Tuning an antibody against a NifU domain

The starting design is an antibody Fv, a pair of heavy-chain and light-chain variable domains. Its target is a NIF system FeS cluster assembly NifU N-terminal domain-containing protein, and it sits across that protein's last helix, its tail and the neighbouring strands.

Target sequence: MGEYTDKAKDHFMNPRNVGKVDDPDGMADVSSMACGDALKLTFRVDEHERIIDAKCEVAGCVSSIASASALTEIIKGLTIEEAMNITDRHIADYLGGLPPGKTHASAMSQEALEKAIEWYKKAFSL

Starting design: VH: EVQLVQSGAEVKKPGSSVKVSCKASGYTFTRYAMHWVRQAPGQGLEWIGEIDIRRDKIKYNQKFKDRATLTVDKSTSTAYMELSSLRSEDTAVYYCARKDRTTPDEGTVVWGQGTLVTVSS VL: DIQMTQSPSSVSASVGDRVTITCKASQSISIYLAWYQQKPGKSPKLLIYKVGNLQSGVPSRFSDSGSGTDFTLTISSLQPEDFATYFCQQDNSYPVTFGGGTKVEIK

Computed backbone of the complex, before any changes:
């Protein structure tokens, strides 16, 4: 715990937006076979494709919980197009950085976002 | 259960128009695009276009742009495809279809039962 | 428009045979290719999407491969219920286009 920033500790101890969005516009379920972490991301957009609600359910370590919490805060208020530009580094920087060896957490959160946006787009393609 | 139920078969004369309906049930109609695809007898599939109800956008295959019209009636959850200036080569089964998203990794497509349109003089 | 060229147009095969169907795009579609099965009088059934993603409920004897312009559907051991017409479809670019189909028939 001492190696985490105050912001990362806060997001671990008081995770934002825990749960799932009912009848979501975007949804992803990602896991790491190597470390056993799991993340479920759901979000809803308005008619202008702006993310108005986002929630996560996480099973994992401090960094995974903090990263998922950060992700939901970052993407609320963004359009889908803006959210497509969110990187694992952006998530980590939002928390003030992550300890060495813990960067998989922000990468997994970014993967969930990417997959949830891909799932959203499936509503419009064949 | 997601269902797409199409209107019945039609016999049309060259130069006339046809309007095929597709009634949707089992999902939030306005959150998915509806696609239209046709299949001439013994032939492959041909995409006509899509209507994106949420984003209020319609895209047509350029081949049909001047003759096809896609519309929806939100109050009845019904999509329509109208094809004008019909020719004998427009004889086909016309399908409505949409992407099914039951889980994060599901990607199946729900198809209507098809509507045979026969164009003959 | 991206043209999808399927070959062969038909295959005569026996139960237990390995069947390979190819699909060639006129320009790169990356991995945005799907395979459909269609039986007479029925709507198409999606088998595989986005190369390598097998639909739920589709038997593991169905697989595909490829990226860019050259794609392959393989049925590793043909079953009686697999006699049908198979289509590829790209959704990399508008308009959405389909291959001409491959009819798999009983020998």
């Amino acid at each position: 715990m001492g190696e985490y920033t105050d912001k990362a500790k806060d997001h671990f101890m008081n995770p934002r937006n825990v749960g799932k969005v009912d009848d979501p516009d975007g949804m992803a379920d990602v896991s790491s076979m190597a470390c056993g972490d799991a993340l479920k991301l759901t979000f809803r957009v308005d008619e202008h494709e702006r993310i108005i609600d986002a929630k996560c359910e996480v099973a994992g370590c401090v960094s995974s919980i903090a990263s998922a919490s950060a992700l939901t805060e970052i993407i609320k208020g963004l359009t889908i197009e803006e959210a497509m530009n969110i990187t694992d580094r952006h998530i980590a920087d939002y928390l003030g950085g992550l300890p060495p060896g813990k960067t998989h957490a922000s990468a997994m959160s970014q993967e969930a976002l990417e997959k949830a946006i891909e799932w959203y787009k499936k509503a419009f393609s064949l | 259960e997601v269902q797409l139920v199409q209107s019945g078969a039609e016999v049309k004369k060259p130069g006339s128009s046809v309007k095929v309906s597709c009634k949707a049930s089992g999902y939030t109609f306005t959150r998915y695009a509806m696609h239209w695809v046709r299949q001439a007898p013994g032939q492959g599939l041909e995409w006509i276009g899509e209507i994106d109800i949420r984003r209020d956008k319609i895209k047509y295959n350029q081949k049909f742009k001047d003759r096809a019209t896609l519309t929806v009636d939100k109050s009845t959850s019904t999509a329509y495809m109208e094809l004008s200036s019909l020719r004998s080569e427009d004889t086909a089964v016309y399908y409505c279809a949409r992407k099914d998203r039951t889980t994060p990794d599901e990607g199946t497509v729900v198809w209507g039962q098809g509507t045979l349109v026969t164009v003959s003089s | 428009d991206i043209q999808m060229t399927q070959s062969p147009s038909s295959v005569s095969a026996s139960v237990g045979d390995r069947v390979t169907i190819t699909c060639k795009a006129s320009q790169s579609i990356s991995i945005y290719l799907a395979w459909y099965q269609q039986k007479p009088g029925k709507s198409p059934k999606l088998l595989i999407y986005k190369v390598g993603n097998l639909q739920s409920g589709v038997p593991s004897r169905f697989s595909d491969s490829g990226s860019g312009t050259d794609f392959t559907l393989t049925i590793s051991s043909l079953q009686p219920e697999d006699f049908a017409t198979y289509f590829c479809q790209q959704d990399n670019s508008y308009p959405v286009t389909f291959g001409g189909g491959t009819k798999v028939e009983i020998k």

Numbering runs sequentially along each chain. Antibody residues carry their chain name here, and all others belong to the target.

Heavy-chain Ala33 and His35 hydrogen bond to the target backbone at Ala123 and Phe124, where the helix ends. Heavy-chain Arg31, Arg54 and Arg55 face the acidic Asp23, Asp25 and Glu49, while heavy-chain Arg101 lies against Trp119. Light-chain Lys50 adds a salt bridge to Glu118. All structures and effects on binding here are computed, not measured, and reflect how a structure prediction model judged the interface.

What happens with heavy-chain D52E/R55F? Both original residues rest against Phe124, and the arginine also forms a salt bridge with Glu49.

Prediction: The variant is expected to be a stronger binder and becomes the current lead. The glutamate stays on Phe124, while the new phenylalanine lies against Glu47, Glu49 and Phe124. The surface covered by the ring may outweigh the lost salt bridge, though this pair alone cannot show which change helps.

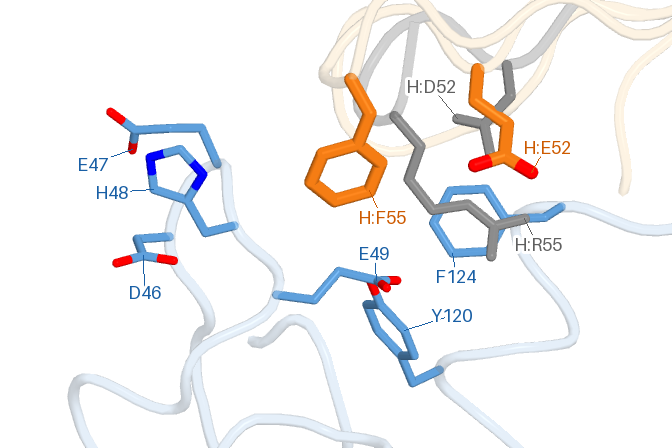
Heavy-chain D52E/R55F near target Glu47, Glu49 and Phe124, with old side chains gray, new ones orange and target residues blue. Throughout, dashed lines are the polar contacts of just the one model drawn; the description keeps to bonds found in a majority of the models.

How does heavy-chain Y32I fare? The tyrosine leans on Ala123.

Prediction: This is a predicted gain, and the change is kept. Isoleucine still meets Ala123, but its neighbours rearrange: heavy-chain Phe29 and Thr30 reach Asp23, the threonine also touches Pro24, and heavy-chain Arg31 lets go of Asp23. The smaller side chain may let the loop settle more favorably.

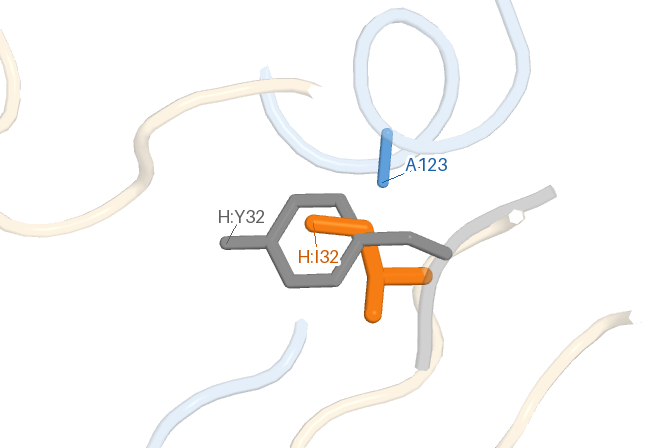
Heavy-chain Y32I beside target Ala123.

What about heavy-chain H35T/F55N? The histidine hydrogen bonds to the Phe124 backbone and touches Leu126, while the phenylalanine now lies over Asp46 and Glu47.

Prediction: A large predicted loss leaves the current lead in place. The variant cannot be placed reliably on the target, so there are no new contacts to interpret. Shrinking both side chains plausibly removes support at the tail and the strands together.

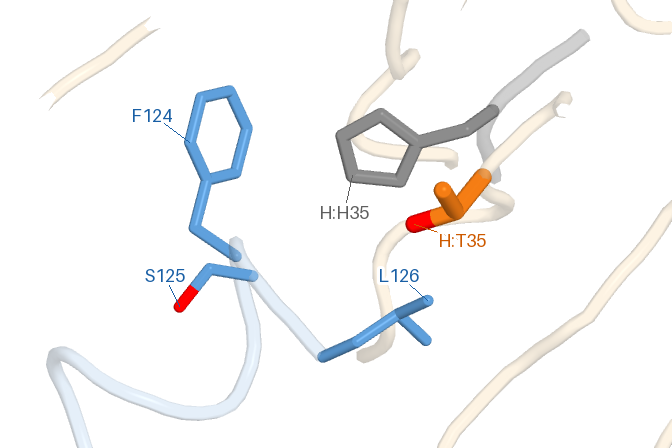
Heavy-chain H35T with target Phe124, Ser125 and Leu126.

Where does heavy-chain F29D/K99H take the design? The phenylalanine touches Asp23, and the lysine lies against Lys122 and hydrogen bonds to Ser125.

Prediction: The variant is predicted to bind better, and both changes carry forward. Although close to the like-charged Asp23, the aspartate gains a salt bridge and, through its backbone, a hydrogen bond to Arg44. Heavy-chain Thr30 now hydrogen bonds to Pro24 and Asp25. The histidine loses the Ser125 bond but stays against Lys122. Pairing with Arg44 could help, as could having less positive charge beside Lys122.

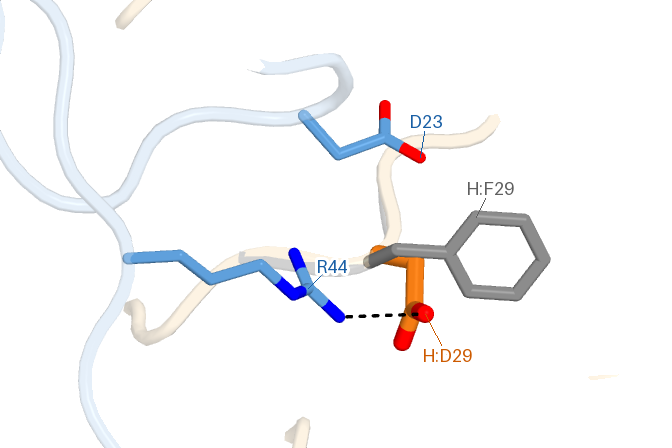
Heavy-chain F29D with target Asp23 and Arg44.

What follows from heavy-chain R101L/G107L? The arginine hydrogen bonds to the backbones of Asp25 and Trp119 and presses against Trp119 and Ala123. The glycine only grazes Lys122.

Prediction: This variant is expected to be a much weaker binder and is set aside. Heavy-chain Leu101 touches Trp119 and heavy-chain Leu107 meets Lys122, but the arginine's hydrogen bonds vanish, as does the bond from heavy-chain Thr103 to Trp119. Nonpolar contact probably cannot replace a polar link between strand and helix, although losing the flexible glycine may also cost something.

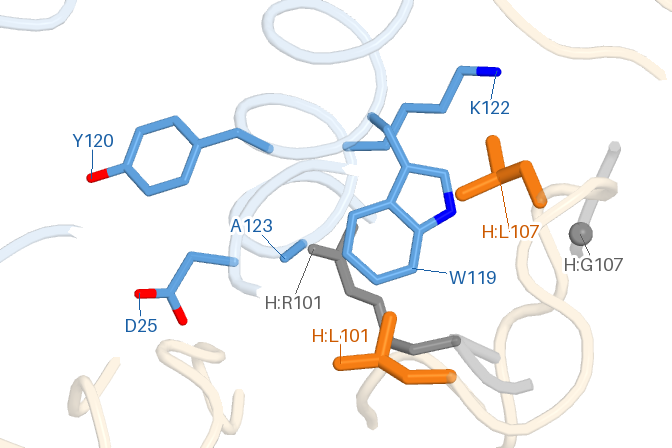
Heavy-chain R101L/G107L among target Asp25, Trp119, Lys122 and Ala123.

How does the interface respond to heavy-chain R31D/P104A? In the current lead, the arginine nestles among Asp25, Val45, Tyr120 and Phe124, hydrogen bonding to Tyr120 and, through its backbone, to Asp25. The proline rests on Met27.

Prediction: The predicted loss is large, and neither change is kept. The antibody adopts a different pose in which neither new residue holds a steady contact. A short, negative aspartate seems ill suited to a long arginine's place beside Asp25, but the proline's removal may contribute.

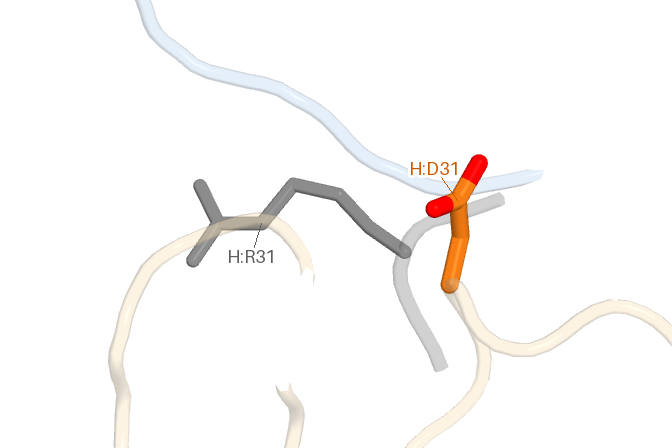
Heavy-chain R31D, with the old binder laid onto the new pose and no target residue near enough to draw.

What would heavy-chain H35M/K57R do? The histidine holds the Phe124 backbone and touches Leu126, and the lysine lies against Glu47.

Prediction: The pair is predicted to bind far worse and is dropped. Methionine merely brushes Ser125, arginine finds no lasting contact, and light-chain Tyr36 loses its hydrogen bond to the Leu126 backbone. Methionine cannot reproduce the histidine's hydrogen bond, which may loosen the tail, though its effect is not isolated.

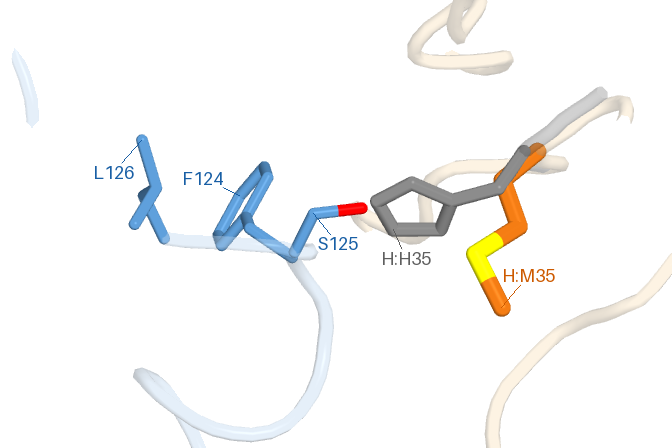
Heavy-chain H35M near target Phe124, Ser125 and Leu126.

What comes of light-chain V96I? The valine is just within reach of Leu126.

Prediction: Predicted binding is about the same, so the current lead stands. Isoleucine makes fuller contact with Leu126, but extra packing on this terminal residue apparently adds little.

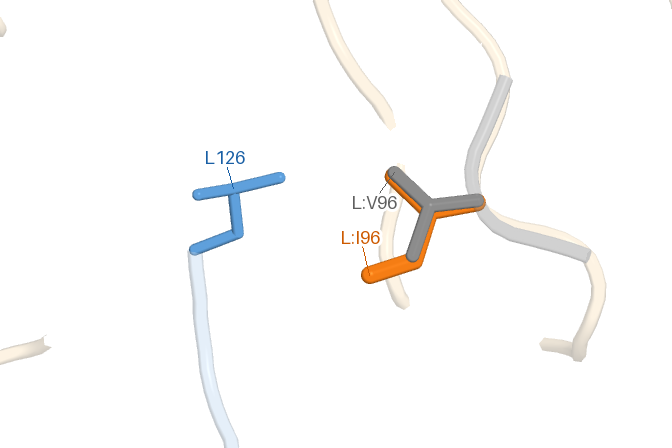
Light-chain V96I beside target Leu126.

How about heavy-chain I32F/F55N? The isoleucine now only skims Ala123, while the phenylalanine covers Asp46 and Glu47.

Prediction: A much weaker binder is expected, and the variant is discarded. No dependable pose emerges, so contacts cannot explain the result. Both variants carrying heavy-chain F55N have behaved this way, which casts suspicion on that change without isolating it.

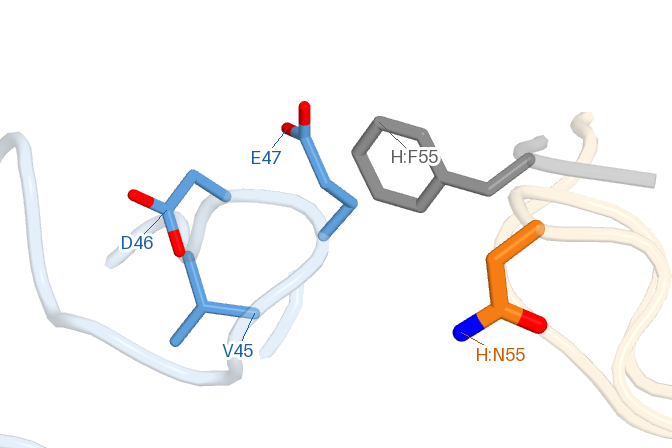
Heavy-chain F55N with target Val45, Asp46 and Glu47.

What is the effect of heavy-chain H99R/R101F? The histidine sits against Lys122, and the arginine links the Asp25 and Trp119 backbones.

Prediction: The result is a large predicted loss, and the current lead stays. Heavy-chain Arg99 hydrogen bonds to Lys122, Ser125 and Leu126 but brings positive charge close to Lys122. The phenylalanine touches Lys122 and Ala123 without making the old link, and heavy-chain Asp29 loses its backbone bond to Arg44. New bonds near the tail apparently do not offset these costs.

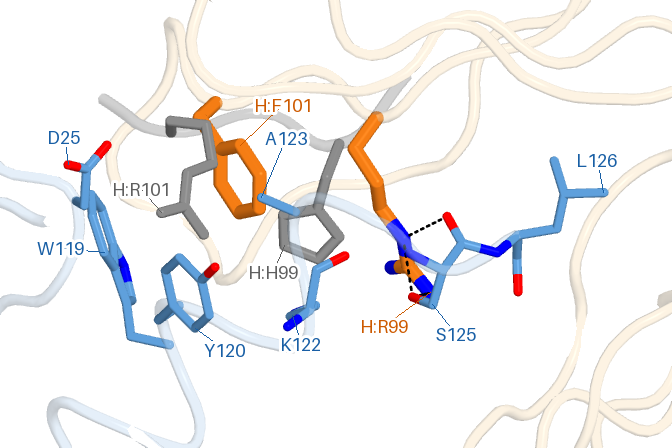
Heavy-chain H99R/R101F among target Asp25, Trp119, Lys122, Ala123, Ser125 and Leu126.

What does heavy-chain D105Y bring? The aspartate makes only glancing contact with Trp119.

Prediction: Computed binding is essentially level, and the change is not adopted. Tyrosine lies against target Asp29 and hydrogen bonds to its backbone. The contacts do not explain why this brings no benefit.

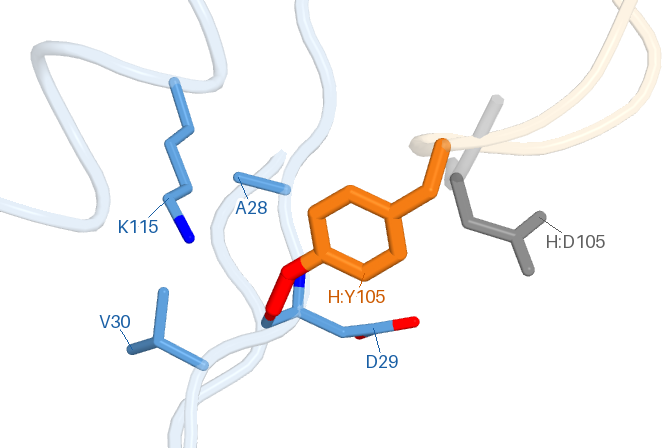
Heavy-chain D105Y near target Ala28, Asp29, Val30 and Lys115.

How does heavy-chain I32F combine with light-chain D91S? The isoleucine lightly touches Ala123, as the aspartate does Ser125 and Leu126.

Prediction: The combination is predicted to bind much worse and is left behind. Phenylalanine only brushes Ala123 and Phe124, serine has no stable contact, and heavy-chain Asp29 loses its salt bridge and hydrogen bond to Arg44. A bulky ring may displace this loop, consistent with the predicted gain from heavy-chain Y32I, but the light-chain change could also matter.

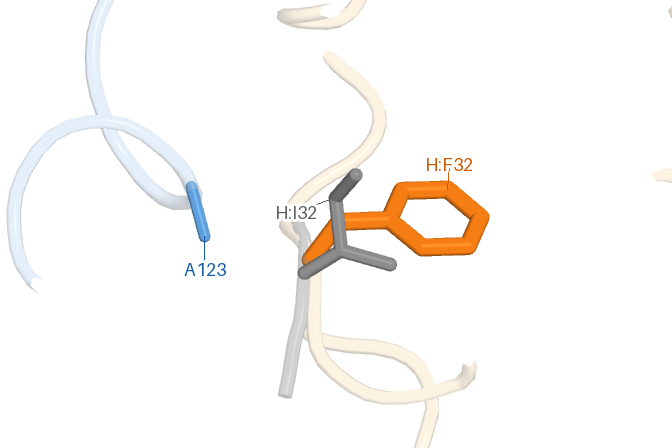
Heavy-chain I32F beside target Ala123.

What if heavy-chain F55R restores the starting residue? The phenylalanine it replaces rests on Asp46 and Glu47.

Prediction: The predicted loss is large, so phenylalanine stays. The pose shifts, and arginine hydrogen bonds to the Val45 backbone without recovering its salt bridge to Glu49. Heavy-chain Asp29 also loses its backbone bond to Arg44. Despite its acidity, this patch seems to prefer a flat ring to a positive charge, at least in the current lead.

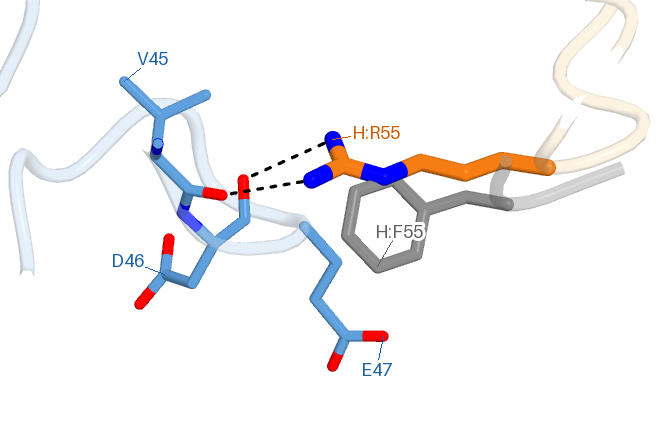
Heavy-chain F55R with target Val45, Asp46 and Glu47.

How does heavy-chain R31N turn out? The arginine contacts Asp25, Val45 and Phe124 and hydrogen bonds to Tyr120.

Prediction: The variant is expected to be a far weaker binder and is not kept. Asparagine touches only Asp25, and heavy-chain Asp29 loses its bonds to Arg44. Because this change is alone and adds no negative charge, it suggests that arginine's reach, and perhaps its positive charge, is needed.

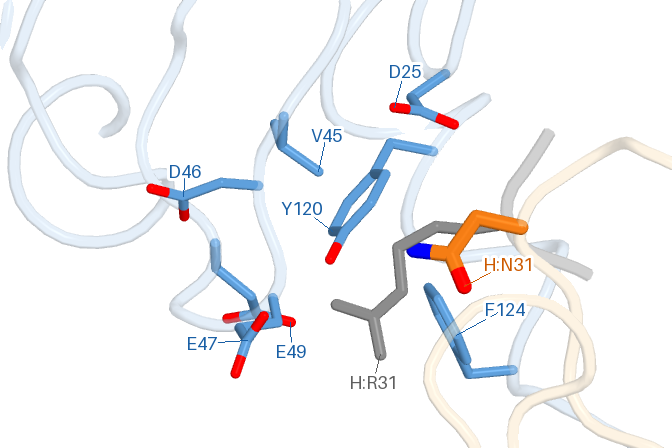
Heavy-chain R31N among target Asp25, Val45, Tyr120 and Phe124.

What results from heavy-chain E52M? The glutamate lies against Phe124.

Prediction: Methionine brings a large predicted loss, and glutamate remains. The new side chain still meets Phe124, so the local contact offers no explanation. Elsewhere, heavy-chain Arg31 picks up Asp23 and Pro24 while heavy-chain Asp29 loses its backbone bond to Arg44. The acid may help organize the antibody's own loops.

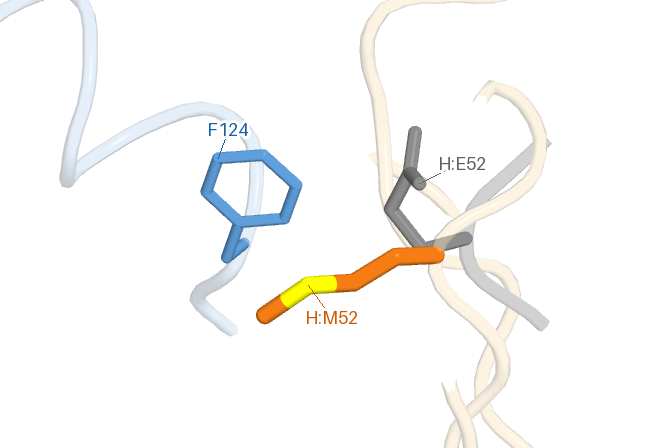
Heavy-chain E52M beside target Phe124.

What happens when heavy-chain E106Y accompanies light-chain Y49D? The glutamate grazes Lys122, and the light-chain tyrosine, a framework residue, rests against it.

Prediction: Predicted binding hardly moves, and the current lead is retained. The new tyrosine also only grazes Lys122, while the aspartate forms a salt bridge with it. Exchanging packing for a charge pair may be an even trade, since charged groups give up favorable contact with water to meet.

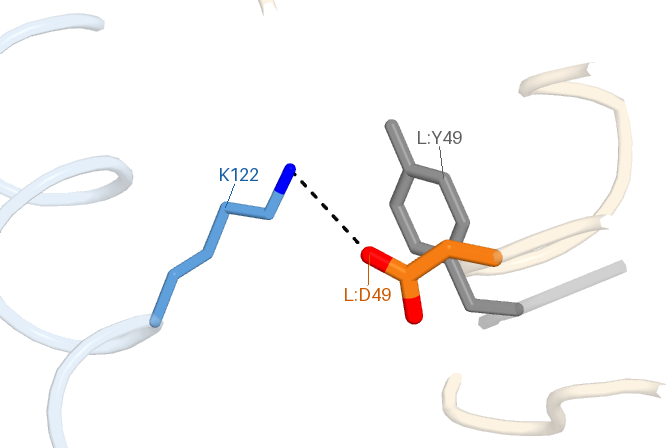
Light-chain Y49D beside target Lys122.

How does heavy-chain T30K/H35T fare? The threonine hydrogen bonds to Asp25 and the Pro24 backbone, while the histidine engages Phe124 and Leu126.

Prediction: The variant is predicted to bind far worse and is set aside. Its placement is too uncertain to read contacts from. Each change replaces a hydrogen-bonding residue, so either or both could be responsible.

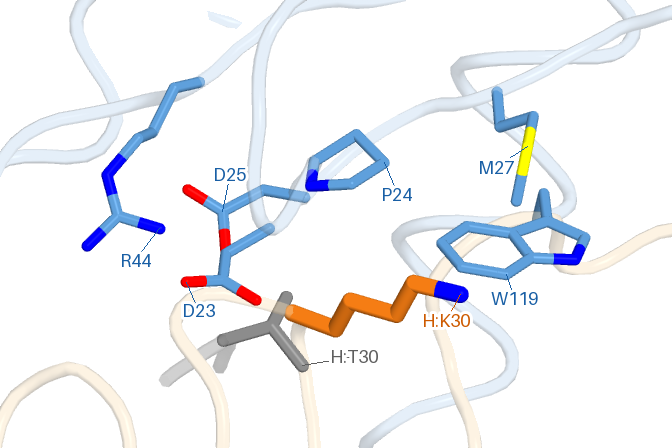
Heavy-chain T30K, with the variant laid onto the earlier design's pose, near target Asp23, Pro24, Asp25 and Arg44.

The best design overall carries heavy-chain F29D/Y32I/D52E/R55F/K99H with the light chain unchanged. It is predicted to bind far better than the starting design, and confidence in its modelled interface is moderate.

Final design: VH: EVQLVQSGAEVKKPGSSVKVSCKASGYTDTRIAMHWVRQAPGQGLEWIGEIEIRFDKIKYNQKFKDRATLTVDKSTSTAYMELSSLRSEDTAVYYCARHDRTTPDEGTVVWGQGTLVTVSS VL: DIQMTQSPSSVSASVGDRVTITCKASQSISIYLAWYQQKPGKSPKLLIYKVGNLQSGVPSRFSDSGSGTDFTLTISSLQPEDFATYFCQQDNSYPVTFGGGTKVEIK

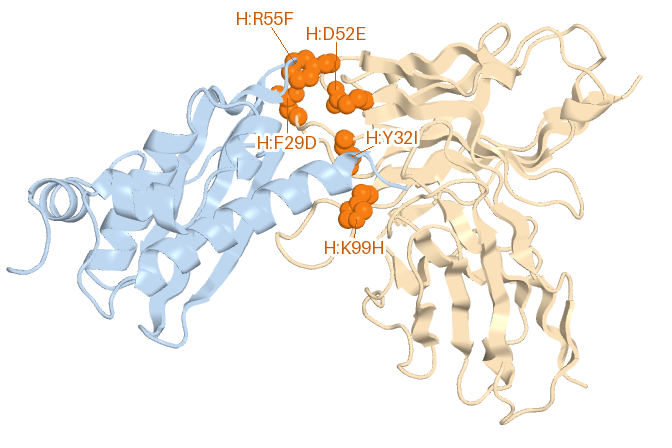
The whole final complex, with the target pale blue, the binder pale orange and side chains that differ from the start as orange spheres.

Against this target, the predictions favor a heavy chain that holds the end of the helix and the adjacent strands together. They call for a long arginine at heavy-chain position 31, reaching Tyr120 and Phe124, an aromatic ring at heavy-chain 55 over Asp46 and Glu47, an acid at heavy-chain 52, and a compact aliphatic residue at heavy-chain 32.

On the less direct evidence of paired changes, they also favor heavy-chain Arg101 and His35 for hydrogen bonding to the target backbone, heavy-chain Asp29 opposite Arg44, and heavy-chain His99 beside Lys122. Added contacts at Leu126 or target Asp29, or a salt bridge to Lys122, bring no clear predicted gain. The predictions argue against shortening the two key arginines, trading backbone hydrogen bonds for nonpolar bulk, and disturbing the loop that meets Arg44.